Antibody Fv designs against an OmpH family protein

Target, an OmpH family outer membrane protein from Negativicutes: MKKLIATLMTAATLTFGVSATTFAAPQATTATTATVAYINTQVILSSYPGIENIAKEISDKQIALQNSFNEQAKTLDEQARQDLQVKLNKELAEFENSKMEPVQKAIGKAIEKVAKANKVDSIVNSNMMVFGGKDLTDEVVKSLK

Starting Fv: VH: EVQLVESGGGLVQPKGSLKLSCAASGFTFSDSWMNWVRQAPGKGLEWVARILTKSLDYVTYYADSVKDRFTISRDDSQSMLYLQMNNLKTEDTAMYYCVRIPFDYWGQGTSVTVSS VL: DIQMTQSPASLSASVGETVTITCRASGNVLGMLAWFQQKQGKSPQLLVYNADGLADGVPSRFSGSGSGTQYSLKINSLQPEDFGSYYCQHNLFVPFTFGGGTKLEIK

Folding the sequences together gives this model.
Amino acid sequence: MKKLIATLMTAATLTFGVSATTFAAPQATTATTATVAYINTQVILSSYPGIENIAKEISDKQIALQNSFNEQAKTLDEQARQDLQVKLNKELAEFENSKMEPVQKAIGKAIEKVAKANKVDSIVNSNMMVFGGKDLTDEVVKSLK
Amino acid sequence: EVQLVESGGGLVQPKGSLKLSCAASGFTFSDSWMNWVRQAPGKGLEWVARILTKSLDYVTYYADSVKDRFTISRDDSQSMLYLQMNNLKTEDTAMYYCVRIPFDYWGQGTSVTVSS
Amino acid sequence: DIQMTQSPASLSASVGETVTITCRASGNVLGMLAWFQQKQGKSPQLLVYNADGLADGVPSRFSGSGSGTQYSLKINSLQPEDFGSYYCQHNLFVPFTFGGGTKLEIK
Repeated sequence: MKKLIATLMTAATLTFGVSATTFAAPQATTATTATVAYINTQVILSSYPGIENIAKEISDKQIALQNSFNEQAKTLDEQARQDLQVKLNKELAEFENSKMEPVQKAIGKAIEKVAKANKVDSIVNSNMMVFGGKDLTDEVVKSLK
Repeated sequence: EVQLVESGGGLVQPKGSLKLSCAASGFTFSDSWMNWVRQAPGKGLEWVARILTKSLDYVTYYADSVKDRFTISRDDSQSMLYLQMNNLKTEDTAMYYCVRIPFDYWGQGTSVTVSS
Repeated sequence: DIQMTQSPASLSASVGETVTITCRASGNVLGMLAWFQQKQGKSPQLLVYNADGLADGVPSRFSGSGSGTQYSLKINSLQPEDFGSYYCQHNLFVPFTFGGGTKLEIK
């Protein structure tokens, strides 16, 4: 159960990096004040409208699947319980992905819109910046409202 | 170098008021979401309040334990964060820390003691 | 609100040992979990962000892991400077709640 959620957070971070790179390449124009910008993807995710409800939905699904496992496992041998755990873990992962995919798409679109509006060549996650660049985090958050 | 320096703590009686300050330097304060976190003597950490940036209309958030008694505010021209504390209670006794998001830099704290 | 349950509350270990501290959230925090170290008389310092990201300047003997509601901080090859208190915190949405802390004492 817990391993599946760590995968979602890692994938969200990678998705943002790819989206910023793709947007910058086709325009080939010089930005006015900064050629590289950065965003704090943690802040953006935590500010996504309805993220609290999405987290609750995922938590509720996880609880429901655990209860289903507990009921079905009462009459199962060791191999059947293991097979059931694999099946329910897959079902949870698919549910998490279905809830997080629209979030990732909306954030990607907001990043793309903000990057275009600010005429930047590329956007990276803030943990990759050694120095310089413009912080576009608040503009992305505002774009998501 | 990022620095956050709290001040304004002290001894105050219950139902009294106190205003904490935090001087920020070494980063663009006006771009940063700011927080207060407190720690009662010998206890753990408790988040108190948050204030967003001007571009997000300076929206504020409070823990239930301090709501309607505390007011977080900022002065971006002076790089200052504030916490106005009214109607103080003995359970507000704590070290108060100024913290920027994403909680990567903390001040040294300023001590508040609420006692008769 | 999300409650953070941290264990153990206290821990005693020798230099060179490996220790693990755990943190359980009452609801899914989507990996938005941080770990802090607080040495006595000092302010907290960020060790880990996003469950498994090491903050700048943090030794590689520290590592974080976990997802959903279950998270861990592992300290390999304990050093004398590692004693103190450790806190987990979720930062997915307000209120940002902390675990009750783990006091690590070095023998």

The site was largely helical. The Fv's heavy chain (HC) covered target Val43, Asp138, Val141 and Lys142, while its light chain (LC) lay mainly along the stretch from target Gln42 to Ser59. Residues are numbered sequentially along each chain, and those without an HC or LC label belong to the target. All structures and binding changes were computed, not measured. Each design was compared with the parent sequence, the best one up to that point.

The predicted effect of HC Leu56Tyr/HC Pro102His/LC Asn28Tyr was much weaker binding. HC Leu56 had rested on Asp138 and Lys142, HC Pro102 had grazed Asn40 and Gln42, and LC Asn28 had lain against Ile58 and Ser59. The variant could not be placed reliably. Three larger aromatic side chains may have crowded the interface, but no single edit could be blamed.

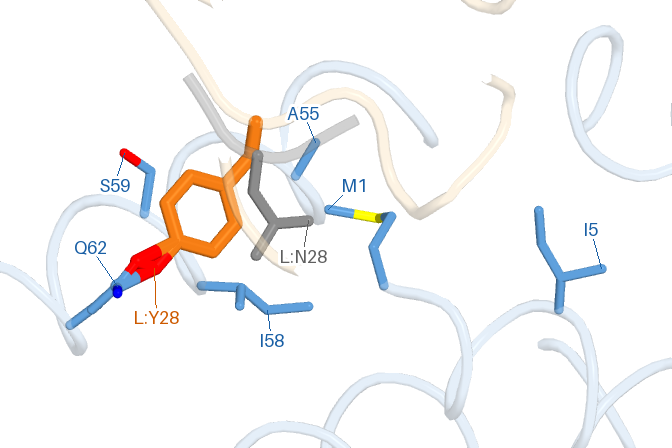
LC Asn28Tyr near target Ala55, Ile58 and Ser59, with the old side chain gray, the new one orange and target residues blue. In every panel, a dashed line is a polar contact in that particular model; the text counts only contacts that most of the models share.

Upon HC Ser55Lys/LC Gly27Thr/LC Phe93Val, the complex was predicted to form more readily. In CDR-H2, HC Lys55 traded serine's hydrogen bond to Asp138 for contact with both Asp138 and Glu139, including a salt bridge to the latter. LC Thr27 reached Ala55, and LC Val93 kept the contact with Glu52. A long, positive side chain suited the acidic pair, although its contribution was not isolated. All three edits entered the parent sequence.

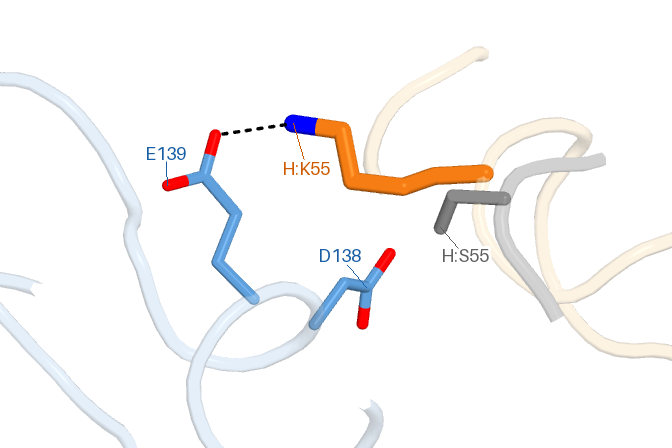
HC Ser55Lys beside target Asp138 and Glu139.

With LC Leu30Ile, predicted binding deteriorated sharply. This CDR-L1 residue still met Ile51 and Ala55 and added Met1. Elsewhere, LC Asn91 gained a hydrogen bond to Gln42, while HC Lys55 lost its packing against Glu139. Isoleucine branches closer to the backbone than leucine and may have fitted the hydrophobic patch less well.

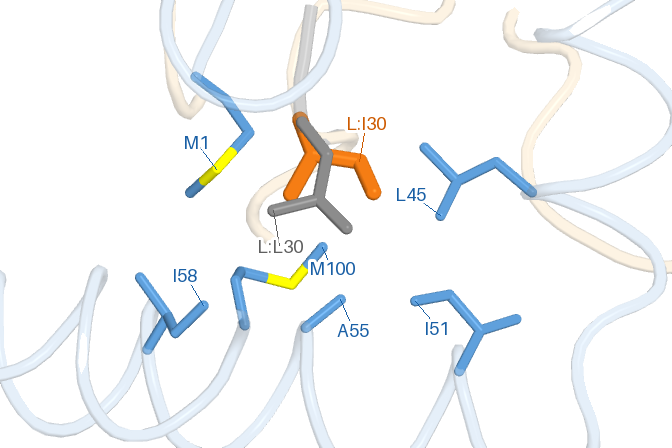
LC Leu30Ile among target Met1, Ile51, Ala55 and Met100.

In terms of modelled binding, HC Pro102Thr made the Fv superior to the parent sequence. The CDR-H3 proline had only brushed Asn40, and threonine lightly touched Asn40 and Val43. The LC Asn91 hydrogen bond to Gln42 appeared here too. With so little direct contact, the benefit may have come from relaxing the loop. The edit was kept.

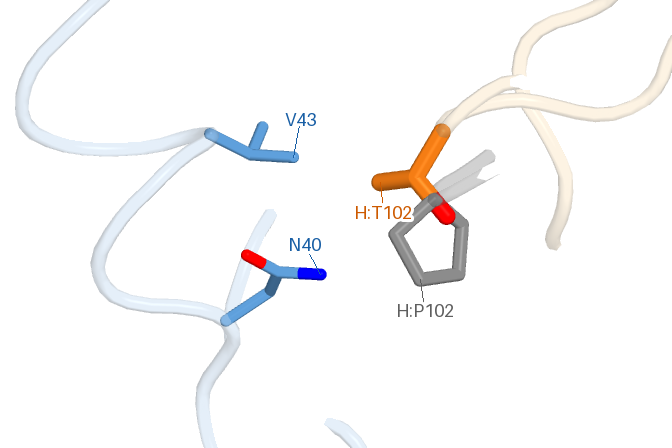
HC Pro102Thr near target Asn40 and Val43.

The next design carried HC Ile101Glu, and the computed outcome was a decline in binding. Glutamate still lay on Val43, but the pose shifted, bringing HC Thr102 onto Gln42 and taking LC Met32 off Ser46. A charge against a nonpolar valine was probably costly, so the parent sequence retained isoleucine.

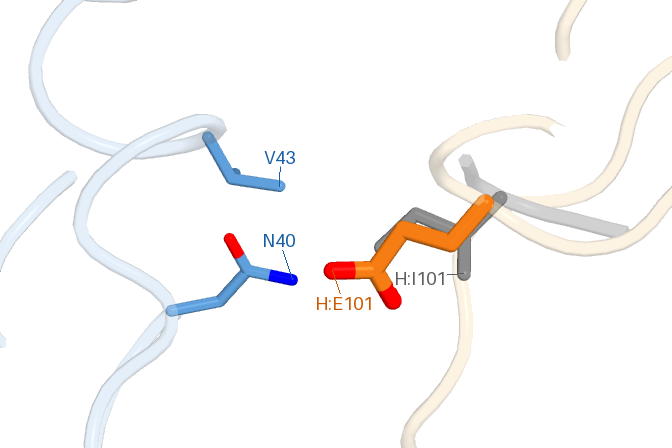
HC Ile101Glu next to target Asn40 and Val43.

The predicted effect of LC Asp52Lys was neither stronger nor weaker binding. The CDR-L2 aspartate had formed a salt bridge with Lys2, whereas lysine found no lasting partner. That bridge apparently contributed little, and the edit was not adopted.

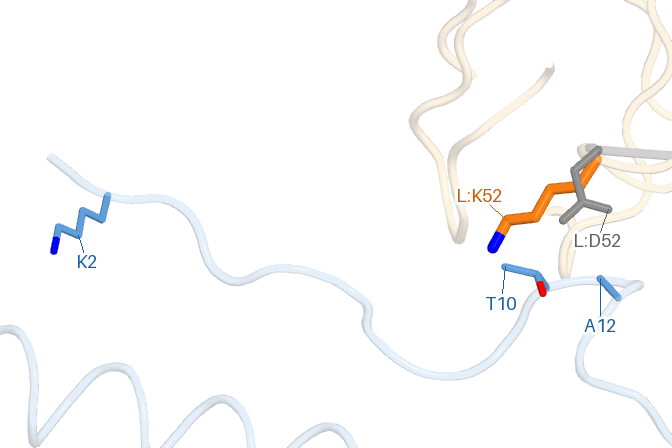
LC Asp52Lys with target Lys2, Thr10 and Ala12.

Upon HC Thr102Ser/LC Gly31Thr/LC Leu92Ile, the modelled complex formed far less readily. HC Ser102 gained a hydrogen bond to Asn40, and LC Thr31 made no consistent contact where glycine had grazed Met1. In CDR-L3, LC Ile92 stayed on Ile51 but lacked the backbone hydrogen bond that leucine had made to Ser46. This design alone could not separate the three effects.

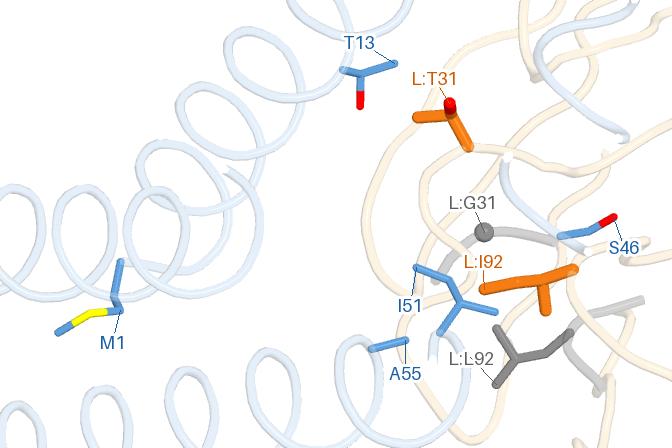
LC Leu92Ile and LC Gly31Thr near target Met1, Ser46, Ile51 and Ala55.

With LC Leu92Ile alone, predicted binding also deteriorated sharply. Again the Ile51 contact survived and the bond to Ser46 disappeared, so this edit was enough to produce a loss like the preceding one. Branching next to the backbone plausibly disturbed how the loop sat on the target. Leucine stayed.

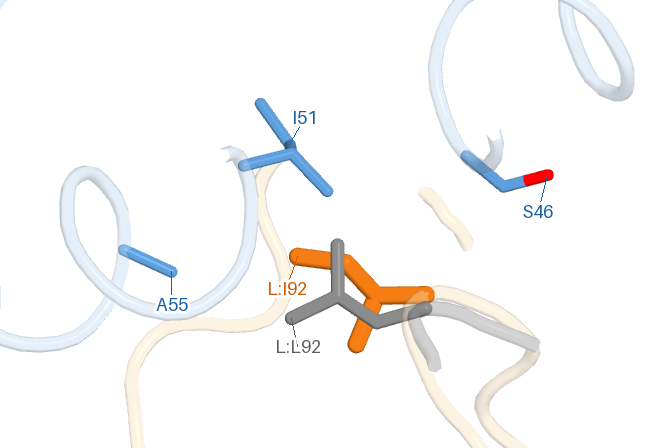
LC Leu92Ile beside target Ser46, Ile51 and Ala55.

As a binder, the LC Leu30Tyr/LC Met32Ile/LC Val93Ala design was expected to be far inferior to the parent sequence. No dependable pose emerged. The edits had altered three contacts together: LC Leu30 with Ile51 and Ala55, LC Met32 with Met1, Gln42, Leu45 and Ser46, and LC Val93 with Glu52. Added bulk, altered branching or lost packing could each have contributed.

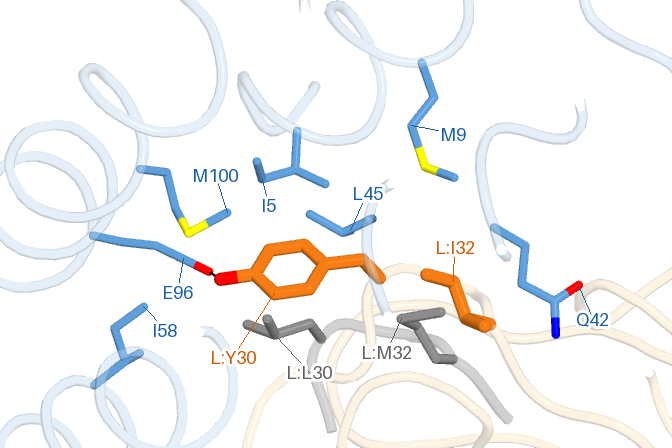
LC Leu30Tyr and LC Met32Ile near target Gln42, Leu45, Ile58 and Met100.

Another design introduced HC Leu56Met, and the predicted outcome was a decline in binding. Methionine met the same Asp138, Val141 and Lys142 as leucine, and HC Lys55 even gained a backbone hydrogen bond to Lys142. The contacts did not explain the loss, and leucine was retained.

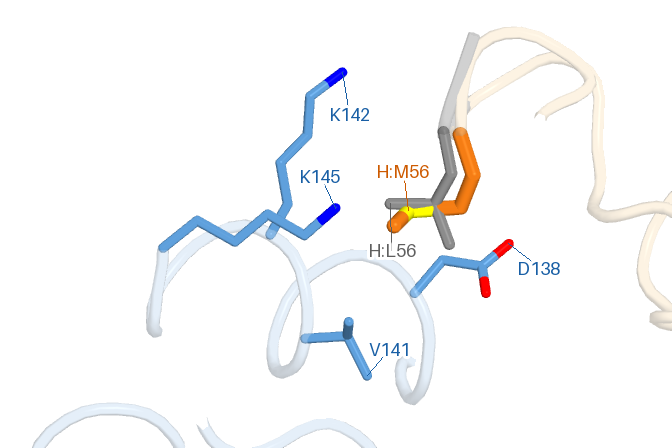
HC Leu56Met against target Asp138, Val141 and Lys142.

The computed effect of HC Lys55Gln/LC Leu30Ala/LC Tyr49Gly was much weaker binding. The pose became uncertain. The edits removed the charge paired with Glu139, most of the side chain covering Ile51 and Ala55, and a framework ring that had lightly touched Asn127. Their individual costs remained unknown.

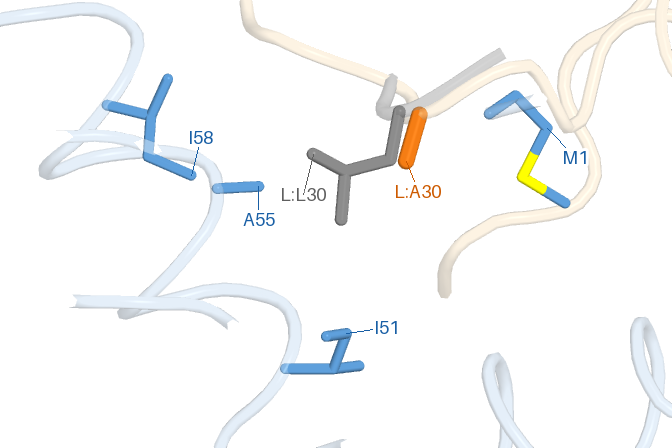
LC Leu30Ala, laid onto the parent sequence's pose, near target Ile51, Ala55 and Ile58.

Upon HC Lys55Arg, the complex was expected to form about as readily as before. Arginine reproduced both the packing on the acidic pair and the salt bridge to Glu139, suggesting that either long, basic side chain would serve. The parent sequence kept lysine.

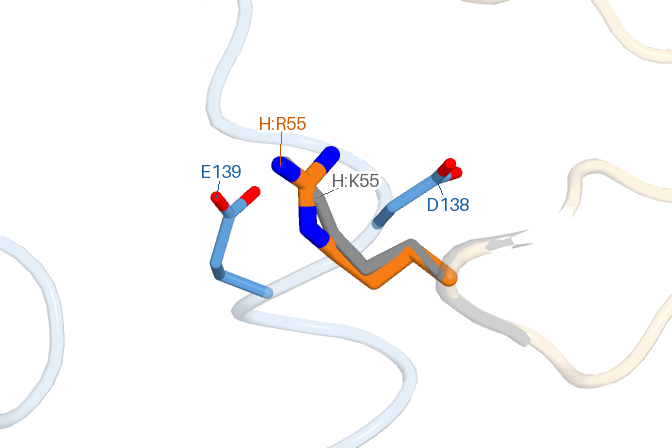
HC Lys55Arg beside target Asp138 and Glu139.

With LC Leu30Ile, now in a parent sequence carrying HC Thr102, predicted binding deteriorated, though less severely than before. Isoleucine touched Ile51 and Ala55 just as leucine did. The contacts offered no explanation, but a loss in both backgrounds pointed to side-chain shape.

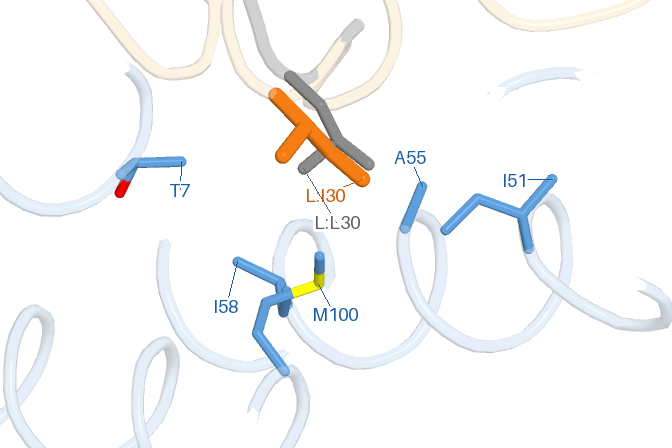
LC Leu30Ile among target Ile51, Ala55, Ile58 and Met100.

In terms of predicted binding, LC Leu30Tyr by itself left the Fv far inferior to the parent sequence. The model gave no trustworthy pose, as with the earlier triple edit containing it. The ring was probably too large for the space leucine occupied beside Ile51 and Ala55, and the edit was dropped.

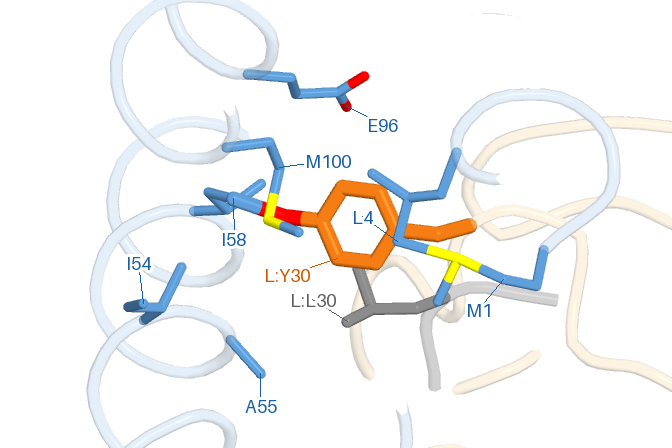
LC Leu30Tyr near target Ala55, Ile58 and Met100.

A further design carried LC Met32Leu, and the computed outcome was an improvement in binding. Leucine in this CDR-L1 position kept Gln42, Leu45 and Ser46 and gave up Met1. LC Asn91 gained packing against Gln42, while LC Asn28 lost its packing against Ser59. The more compact, less flexible side chain may have seated better on the helix. The edit was kept.

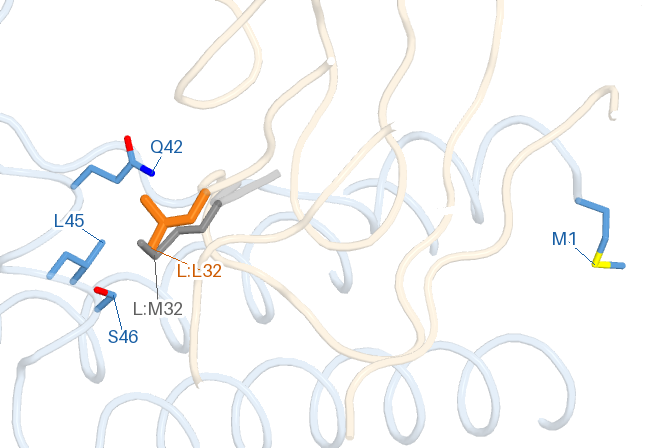
LC Met32Leu with target Met1, Gln42, Leu45 and Ser46.

The best design overall combined HC Ser55Lys/HC Pro102Thr/LC Gly27Thr/LC Met32Leu/LC Phe93Val. It had a confidently modelled interface and was predicted to bind far better than the starting Fv.

Final Fv: VH: EVQLVESGGGLVQPKGSLKLSCAASGFTFSDSWMNWVRQAPGKGLEWVARILTKKLDYVTYYADSVKDRFTISRDDSQSMLYLQMNNLKTEDTAMYYCVRITFDYWGQGTSVTVSS VL: DIQMTQSPASLSASVGETVTITCRASTNVLGLLAWFQQKQGKSPQLLVYNADGLADGVPSRFSGSGSGTQYSLKINSLQPEDFGSYYCQHNLVVPFTFGGGTKLEIK

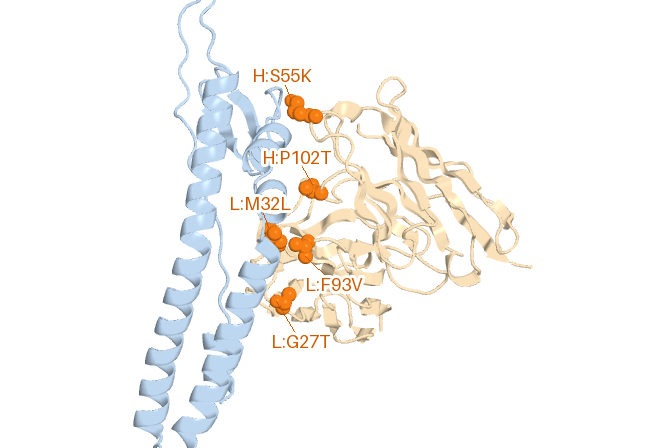
The whole final complex, with the target pale blue, the Fv pale orange and side chains that differ from the start as orange spheres.

On the HC side, the predictions favored a mix of polar and hydrophobic contacts. HC Trp33 and HC Thr53, neither of which was varied, hydrogen-bonded to Asp138, and the tryptophan also covered Val43 and Val141. Lysine or arginine suited HC 55 opposite Glu139. Leucine was preferred to methionine at HC 56, nonpolar isoleucine to glutamate at HC 101 against Val43, and threonine to proline at HC 102.

On the LC side, the predictions favored three leucines: LC 30 on Ile51, Ala55 and Met100, LC 32 on Gln42, Leu45 and Ser46, and LC 92 on Ile51. Around them, LC Thr27 and LC Asn28 hydrogen-bonded to Ser59, LC Asn91 to Gln42 and LC Tyr49 to Asn127, while the charge at LC 52 mattered little. The clearest things to avoid were tyrosine at LC 30, isoleucine at LC 30 or LC 92, and an acidic side chain against Val43. In these models, hydrophobic character alone was not enough, and the target appeared to select for leucine's particular shape.